Student: The target is a GIY-YIG nuclease family protein from Streptomyces, possibly just one domain of it: MFYSVQTAQLRKSAEYLGTETFPGYCYVVLLPDETVKIGYSNTSETLQQRMKRLKRESEKDHGPGFEVLAVLPGGCAMEAVLHHRFYKSRIMGRGERFEFSDEIQDFLAAAPRLSLDLS

The starting design is an 87-residue minibinder: MADFDFLPDLVRKVYEEGKKEGNPVITKESADKAISFYKRVKEKIESGELSPSPEDLDKDPDFNILISIIGDMLYDLFMNRLRKLQQ

This is the structural model for those sequences.
């Protein structure tokens, strides 16, 4: 259904091949409506601001429940890889939202994470 | 219209990086299979059997397999990077 969209995501991932750097951040968050959002930020400062904004905006309509599930390195490249990996959990018409499926929960249980101060 | 002509070069780059790190999931067989499916899709487009539109490509079994192979290779490559960063 959305494999042609994944080619654009794969092109983003290719930009990091042959390099030793893995700049940027990829975040995986649980929203109060029990969906998962996978996105990216280029710096820790913009990541912190975005987490605060997402928490405020998502909890405005649904009450408390926002949770940062993981922060990974790799920015938009890691985001693209995870969007492809979890395409079966993708919510149609909401391109960065996913069901909080078993495959995502299994990934989070096993995945290495960055420890960041997000306060 | 989808542009996926970059995929053979991507496959080559992923294979070379996986080979250097000794990644057991990224194999010559997987890379060759991806190239084979790329060629099958291109032949169908050139003959007129398949439209290169997003809607038609998303329904094509060979295109689905092609994207899945490449995506799995990239996923395993990036997971290996994460493990190295944790050391």

How does it sit?

Tutor: Every structure and outcome here is a prediction, with no affinity measurements behind it. The binder's fourth helix runs along the target from Y3 and L10, past F22, M78 and V81, to P112. Its first helix lies against target T7, R11 and A14, and its third meets the target's N-terminus. This design is our first baseline.

Student: Would the R81→F variant be preferred over the baseline for engaging the target?

Tutor: No, it is predicted to bind far worse. Binder R81, in the fourth helix, hydrogen-bonds to the backbone of target Y16, T19 and T21 and rests against F22. With phenylalanine, no reliable complex emerges, probably because the ring cannot donate those bonds.

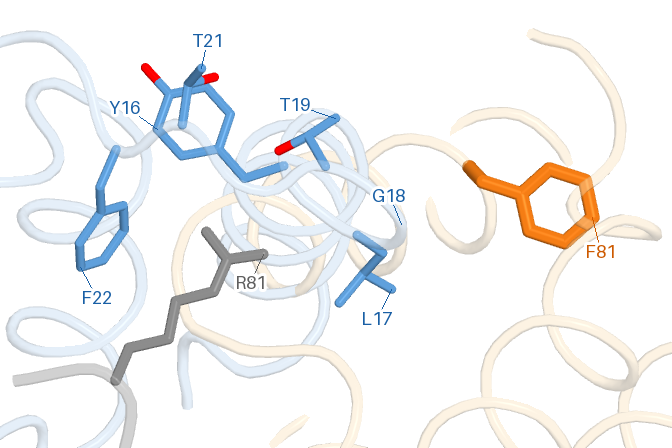
R81→F overlaid on the baseline pose near target Y16, T19, T21 and F22, with the old side chain gray, the new one orange and target residues blue. In every panel, a dashed line is a polar contact in that particular model; the discussion ignores those that don't recur across predictions.

Student: What's the likely effect of P54→N/L74→Y?

Tutor: Likely a large loss in binding. Binder P54, in the third helix, only grazes target S4, while L74, in the fourth, nestles against target L10, S13 and L17. The variant's placement is uncertain. Tyrosine may be too bulky there, but the two substitutions cannot be judged separately.

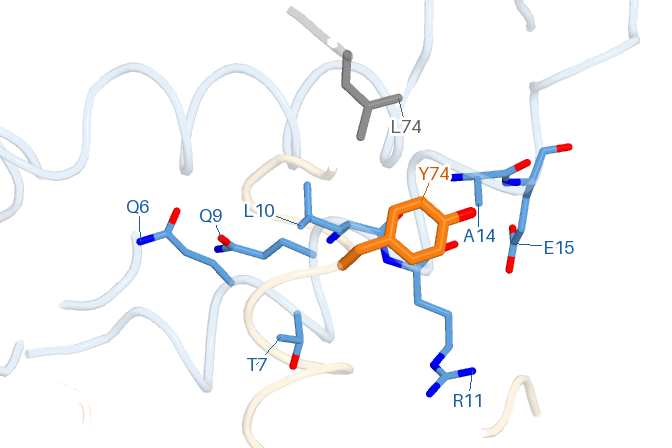
L74→Y overlaid on the baseline pose near target L10, R11 and A14.

Student: Is D58→N/F78→W a help, a hindrance, or neither?

Tutor: A predicted hindrance. Binder D58, in the third helix, hydrogen-bonds to target Y3 and S4, whereas asparagine holds no lasting contact. In the fourth helix, W78 keeps phenylalanine's contacts with target F22, A77, M78 and V81 and hydrogen-bonds to S13, but binder E17 and R81 lose their bonds to target G18 and Y16. Either substitution could be responsible.

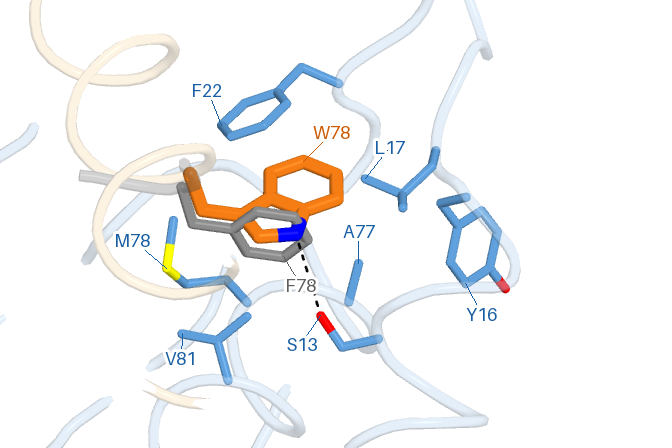
F78→W among target S13, F22, A77, M78 and V81.

Student: Up, down, or flat: how does D72→L affect binding?

Tutor: Sharply down, in the prediction. Binder D72, in the fourth helix, only brushes target H84 and R85, yet leucine leaves the complex without a dependable pose. The contacts don't explain so large a drop, though an acid may suit the positive charge of R85.

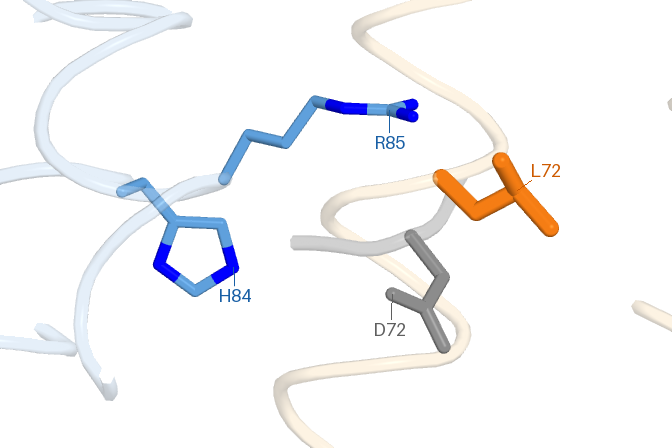
D72→L beside target H84 and R85.

Student: Does binding get worse or better with I67→L?

Tutor: Most likely neither. Binder I67, in the fourth helix, lies against target Y3, Q6, T7 and L10. Leucine gives up that packing, but its backbone hydrogen-bonds to target H84, and binder D72 forms a salt bridge with R85. The gains may offset the losses.

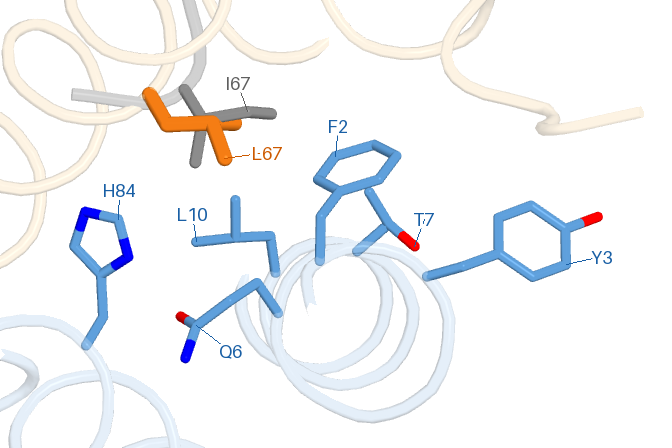
I67→L near target Y3, Q6, T7, L10 and H84.

Student: Does I70→K/R81→E help or hurt?

Tutor: It is predicted to hurt badly, with no trustworthy binding pose. Lysine puts a charge where binder I70, in the fourth helix, meets the greasy target L10. Glutamate cannot donate R81's hydrogen bonds to the target backbone. Either could be costly.

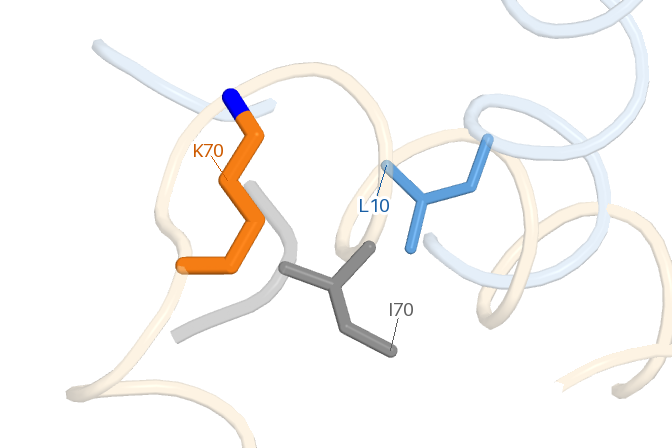
I70→K overlaid on the baseline pose beside target L10.

Student: Would D72→F be preferred over the baseline?

Tutor: No, the baseline is expected to bind far better. As with leucine, replacing the aspartate near target H84 and R85 leaves the binder's position unresolved. This spot seems to dislike hydrophobic side chains, whether for the lost charge or the added bulk.

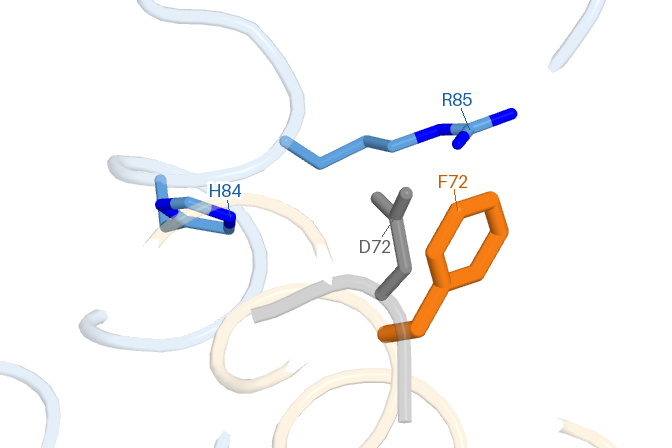
D72→F overlaid on the baseline pose beside target H84 and R85.

Student: What's the likely effect of P54→A?

Tutor: Likely no real change in binding. Proline hardly reaches target S4, and alanine touches Y3, while binder D58 loses its bond to the S4 backbone. This looks like a small trade at the interface's edge.

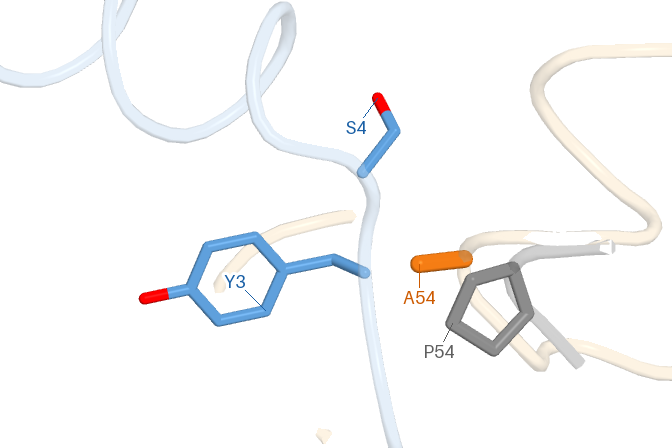
P54→A near target Y3 and S4.

Student: What's your verdict on L82→I/Q86→K?

Tutor: A hindrance, by prediction. Near the end of the fourth helix, binder L82 touches target P73, M78 and P112, and isoleucine keeps only P73. K86 retains glutamine's hydrogen bond to the target R113 backbone but loses P112. Contacts also shift elsewhere. Thinner packing may explain the loss, and lysine may sit poorly near an arginine.

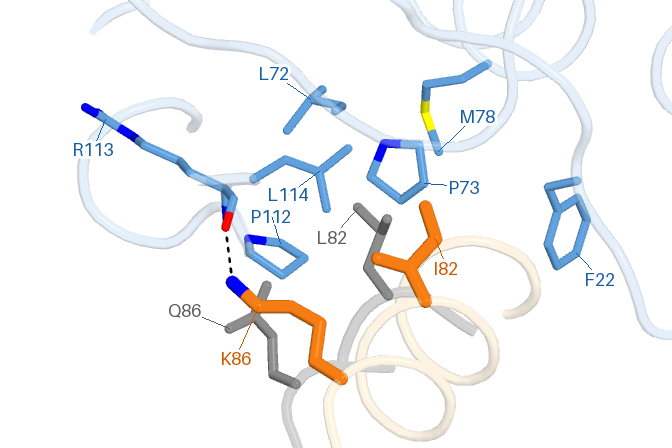
L82→I/Q86→K near target P73, M78, P112 and R113.

Student: Up, down, or flat for G71→Y?

Tutor: Up, in the prediction. Binder G71, midway along the fourth helix, has no side chain and scarcely meets target L10 and H84. Tyrosine reaches target Q6, L10, A80, V81 and H84 and hydrogen-bonds to Q9. It appears to fill a vacant space between target helices, with a ring for the nonpolar surfaces and a hydroxyl for a polar partner. This variant becomes the baseline.

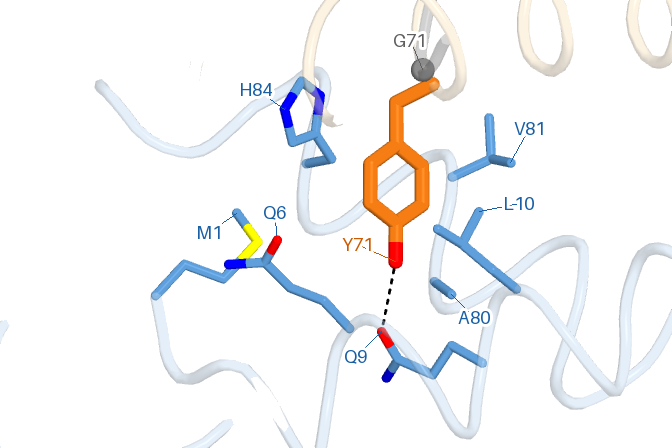
G71→Y among target Q6, Q9, L10, A80, V81 and H84.

Student: Does binding get worse or better with Y75→R/R81→E?

Tutor: Much worse, most likely, and the modelled pose is unreliable. Binder Y75, in the fourth helix, leans on target V81 and R85, so arginine would bring like charges together. R81 again loses its hydrogen-bond donors. Every variant replacing R81 fares poorly, although only R81→F tests that position alone.

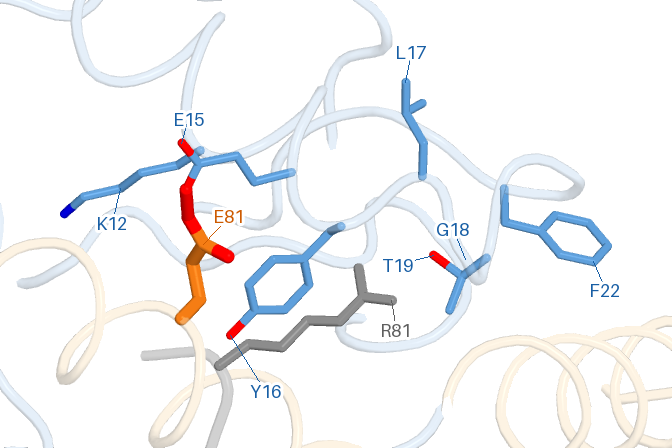
R81→E near target Y16, G18, T19 and F22.

Student: Does L10→T on the binder help or hurt?

Tutor: Neither, as predicted. This first-helix leucine touches the target's own L10 and A14, while the smaller threonine only skims A14 and L17. That packing seems to contribute little.

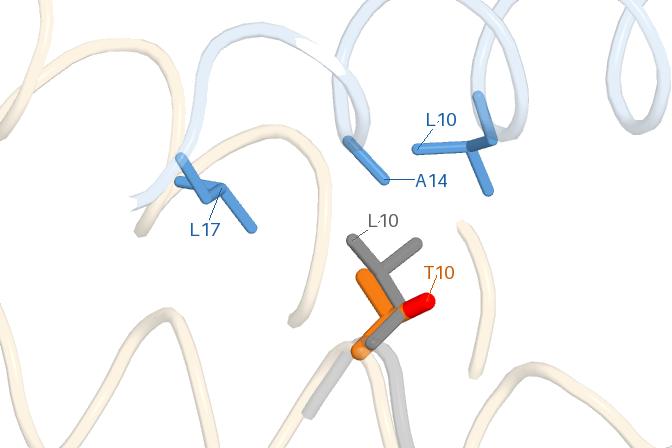
Binder L10→T near target L10, A14 and L17.

Student: Would L82→I/Q86→L be preferred over the baseline?

Tutor: Yes, it is predicted to bind better. Binder I82 keeps leucine's contacts with target P73, M78 and P112 and adds F22 and L72. L86 gives up glutamine's backbone hydrogen bond but lies against target P73, P112, R113 and L114, and binder M79 gains A111 and P112. This largely nonpolar patch seems to reward hydrophobic cover. The contrast with L82→I/Q86→K points toward position 86, but that variant also lacks Y71, so neither substitution gets sole credit. Both join Y71 in the baseline.

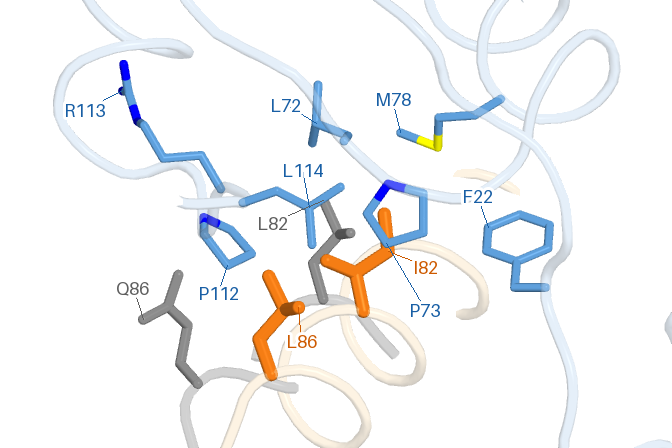
L82→I/Q86→L among target F22, L72, P73, M78, P112, R113 and L114.

Student: What's the likely effect of Y75→F?

Tutor: Likely no real change in binding. Both rings contact target V81, L82, R85 and F107, although binder I82 slips away from target L72. The tyrosine hydroxyl appears dispensable here.

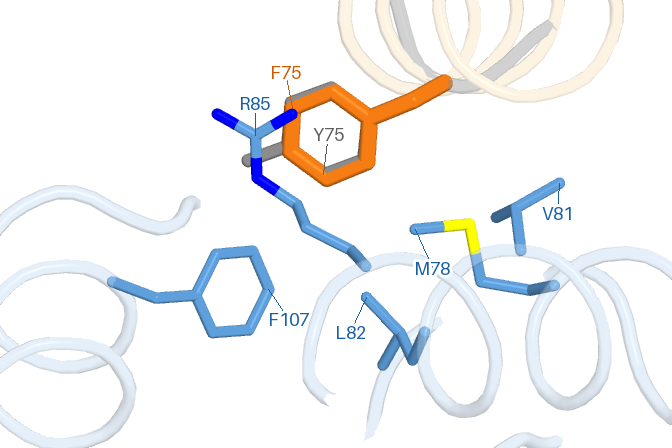
Y75→F beside target V81, L82, R85 and F107.

Student: Is F78→L a help, a hindrance, or neither?

Tutor: A major predicted hindrance. Leucine still touches target F22, A77, M78 and V81 but no longer S13, and binder V14 and E17 lose their hold around target L17 and G18. The smaller side chain may underfill the pocket and shift the binder. Size alone may not suffice, since the variant carrying tryptophan also falls short, albeit with a second substitution.

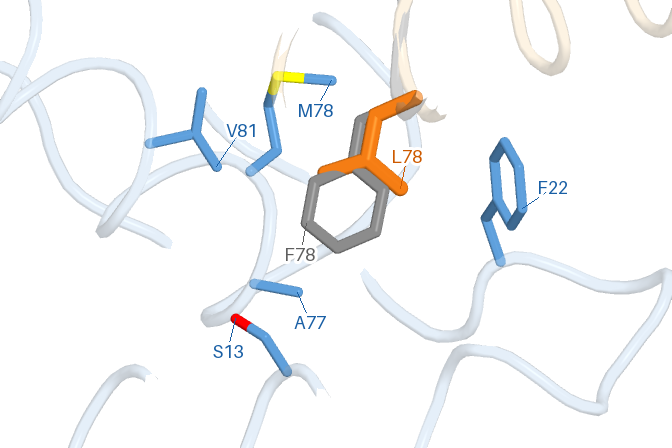
F78→L among target S13, F22, A77, M78 and V81.

Student: Up, down, or flat for S68→N?

Tutor: Flat, in the prediction. Binder S68, in the fourth helix, is only just within reach of target H84, while asparagine rests against it and forms a hydrogen bond. That bond may merely replace one with water.

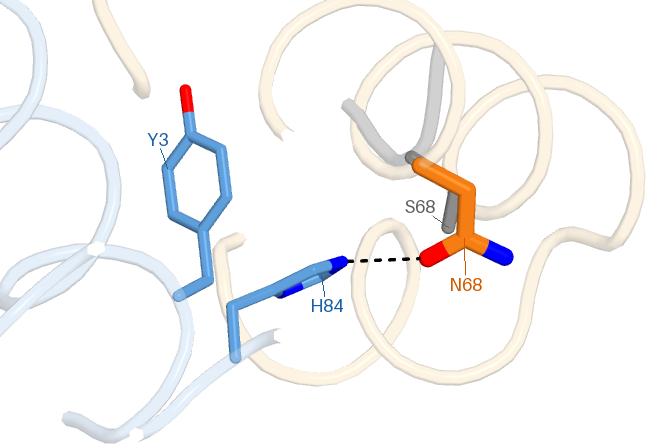
S68→N near target Y3 and H84.

Student: Does binding get worse or better with K13→R?

Tutor: Most likely neither. Binder K13, in the first helix, lies against target L17. Arginine keeps that contact and the positive charge, and adds a hydrogen bond to the target A14 backbone, which apparently counts for little.

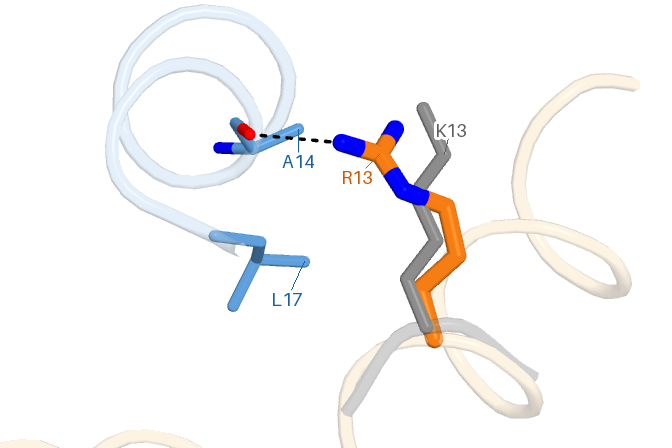
K13→R beside target A14 and L17.

Student: Does D3→R help or hurt?

Tutor: Neither, according to the prediction. Binder D3, in the N-terminal loop, hydrogen-bonds to target R11 through its backbone, which probably explains why reversing the charge is tolerated. Arginine keeps that bond and also touches target T7.

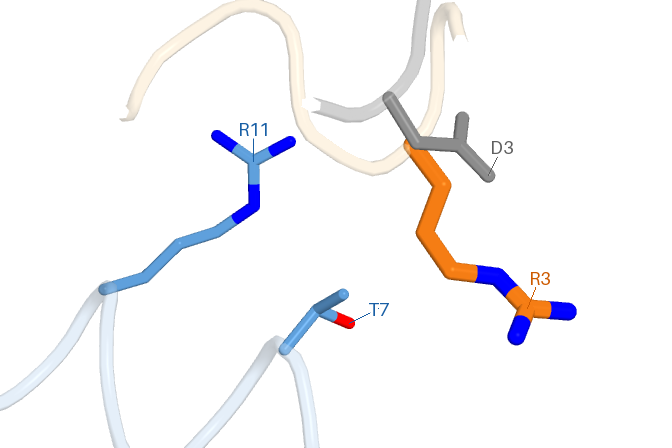
D3→R near target T7 and R11.

Student: Which design comes out best overall?

Tutor: The one carrying G71→Y/L82→I/Q86→L. It is predicted to bind far better than the starting design, with a confidently modelled interface. Its sequence is: MADFDFLPDLVRKVYEEGKKEGNPVITKESADKAISFYKRVKEKIESGELSPSPEDLDKDPDFNILISIIYDMLYDLFMNRIRKLLQ

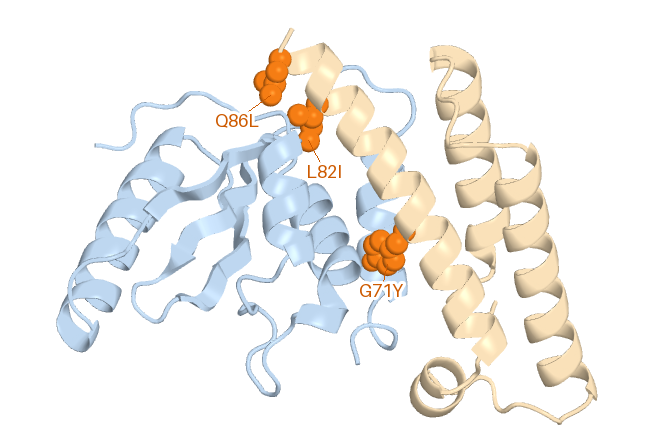
The whole final complex, with the target pale blue, the binder pale orange and the side chains that differ from the start as orange spheres.

Student: So what does this target want from a binder?

Tutor: The predictions favor an interface carried by the fourth helix. They favor tyrosine at binder position 71, reaching target Q9, L10, V81 and H84, and phenylalanine at 78, against F22, A77, M78 and V81. Arginine at 81 supplies hydrogen bonds to the target backbone around Y16 to T21. Isoleucine at 82 and leucine at 86 together cover the patch around target P73 and P112, and either tyrosine or phenylalanine serves at 75.

They argue against replacing R81, shrinking F78, or swapping D72 for a hydrophobic residue. Tyrosine at 74, asparagine at 58, tryptophan at 78 and positive charges at 70, 75 or 86 are suspect, though each appears only in a paired change. Binder positions 3, 10, 13, 54, 67 and 68 tolerate at least one alternative, and an extra hydrogen bond at 13 or 68 brings no predicted gain.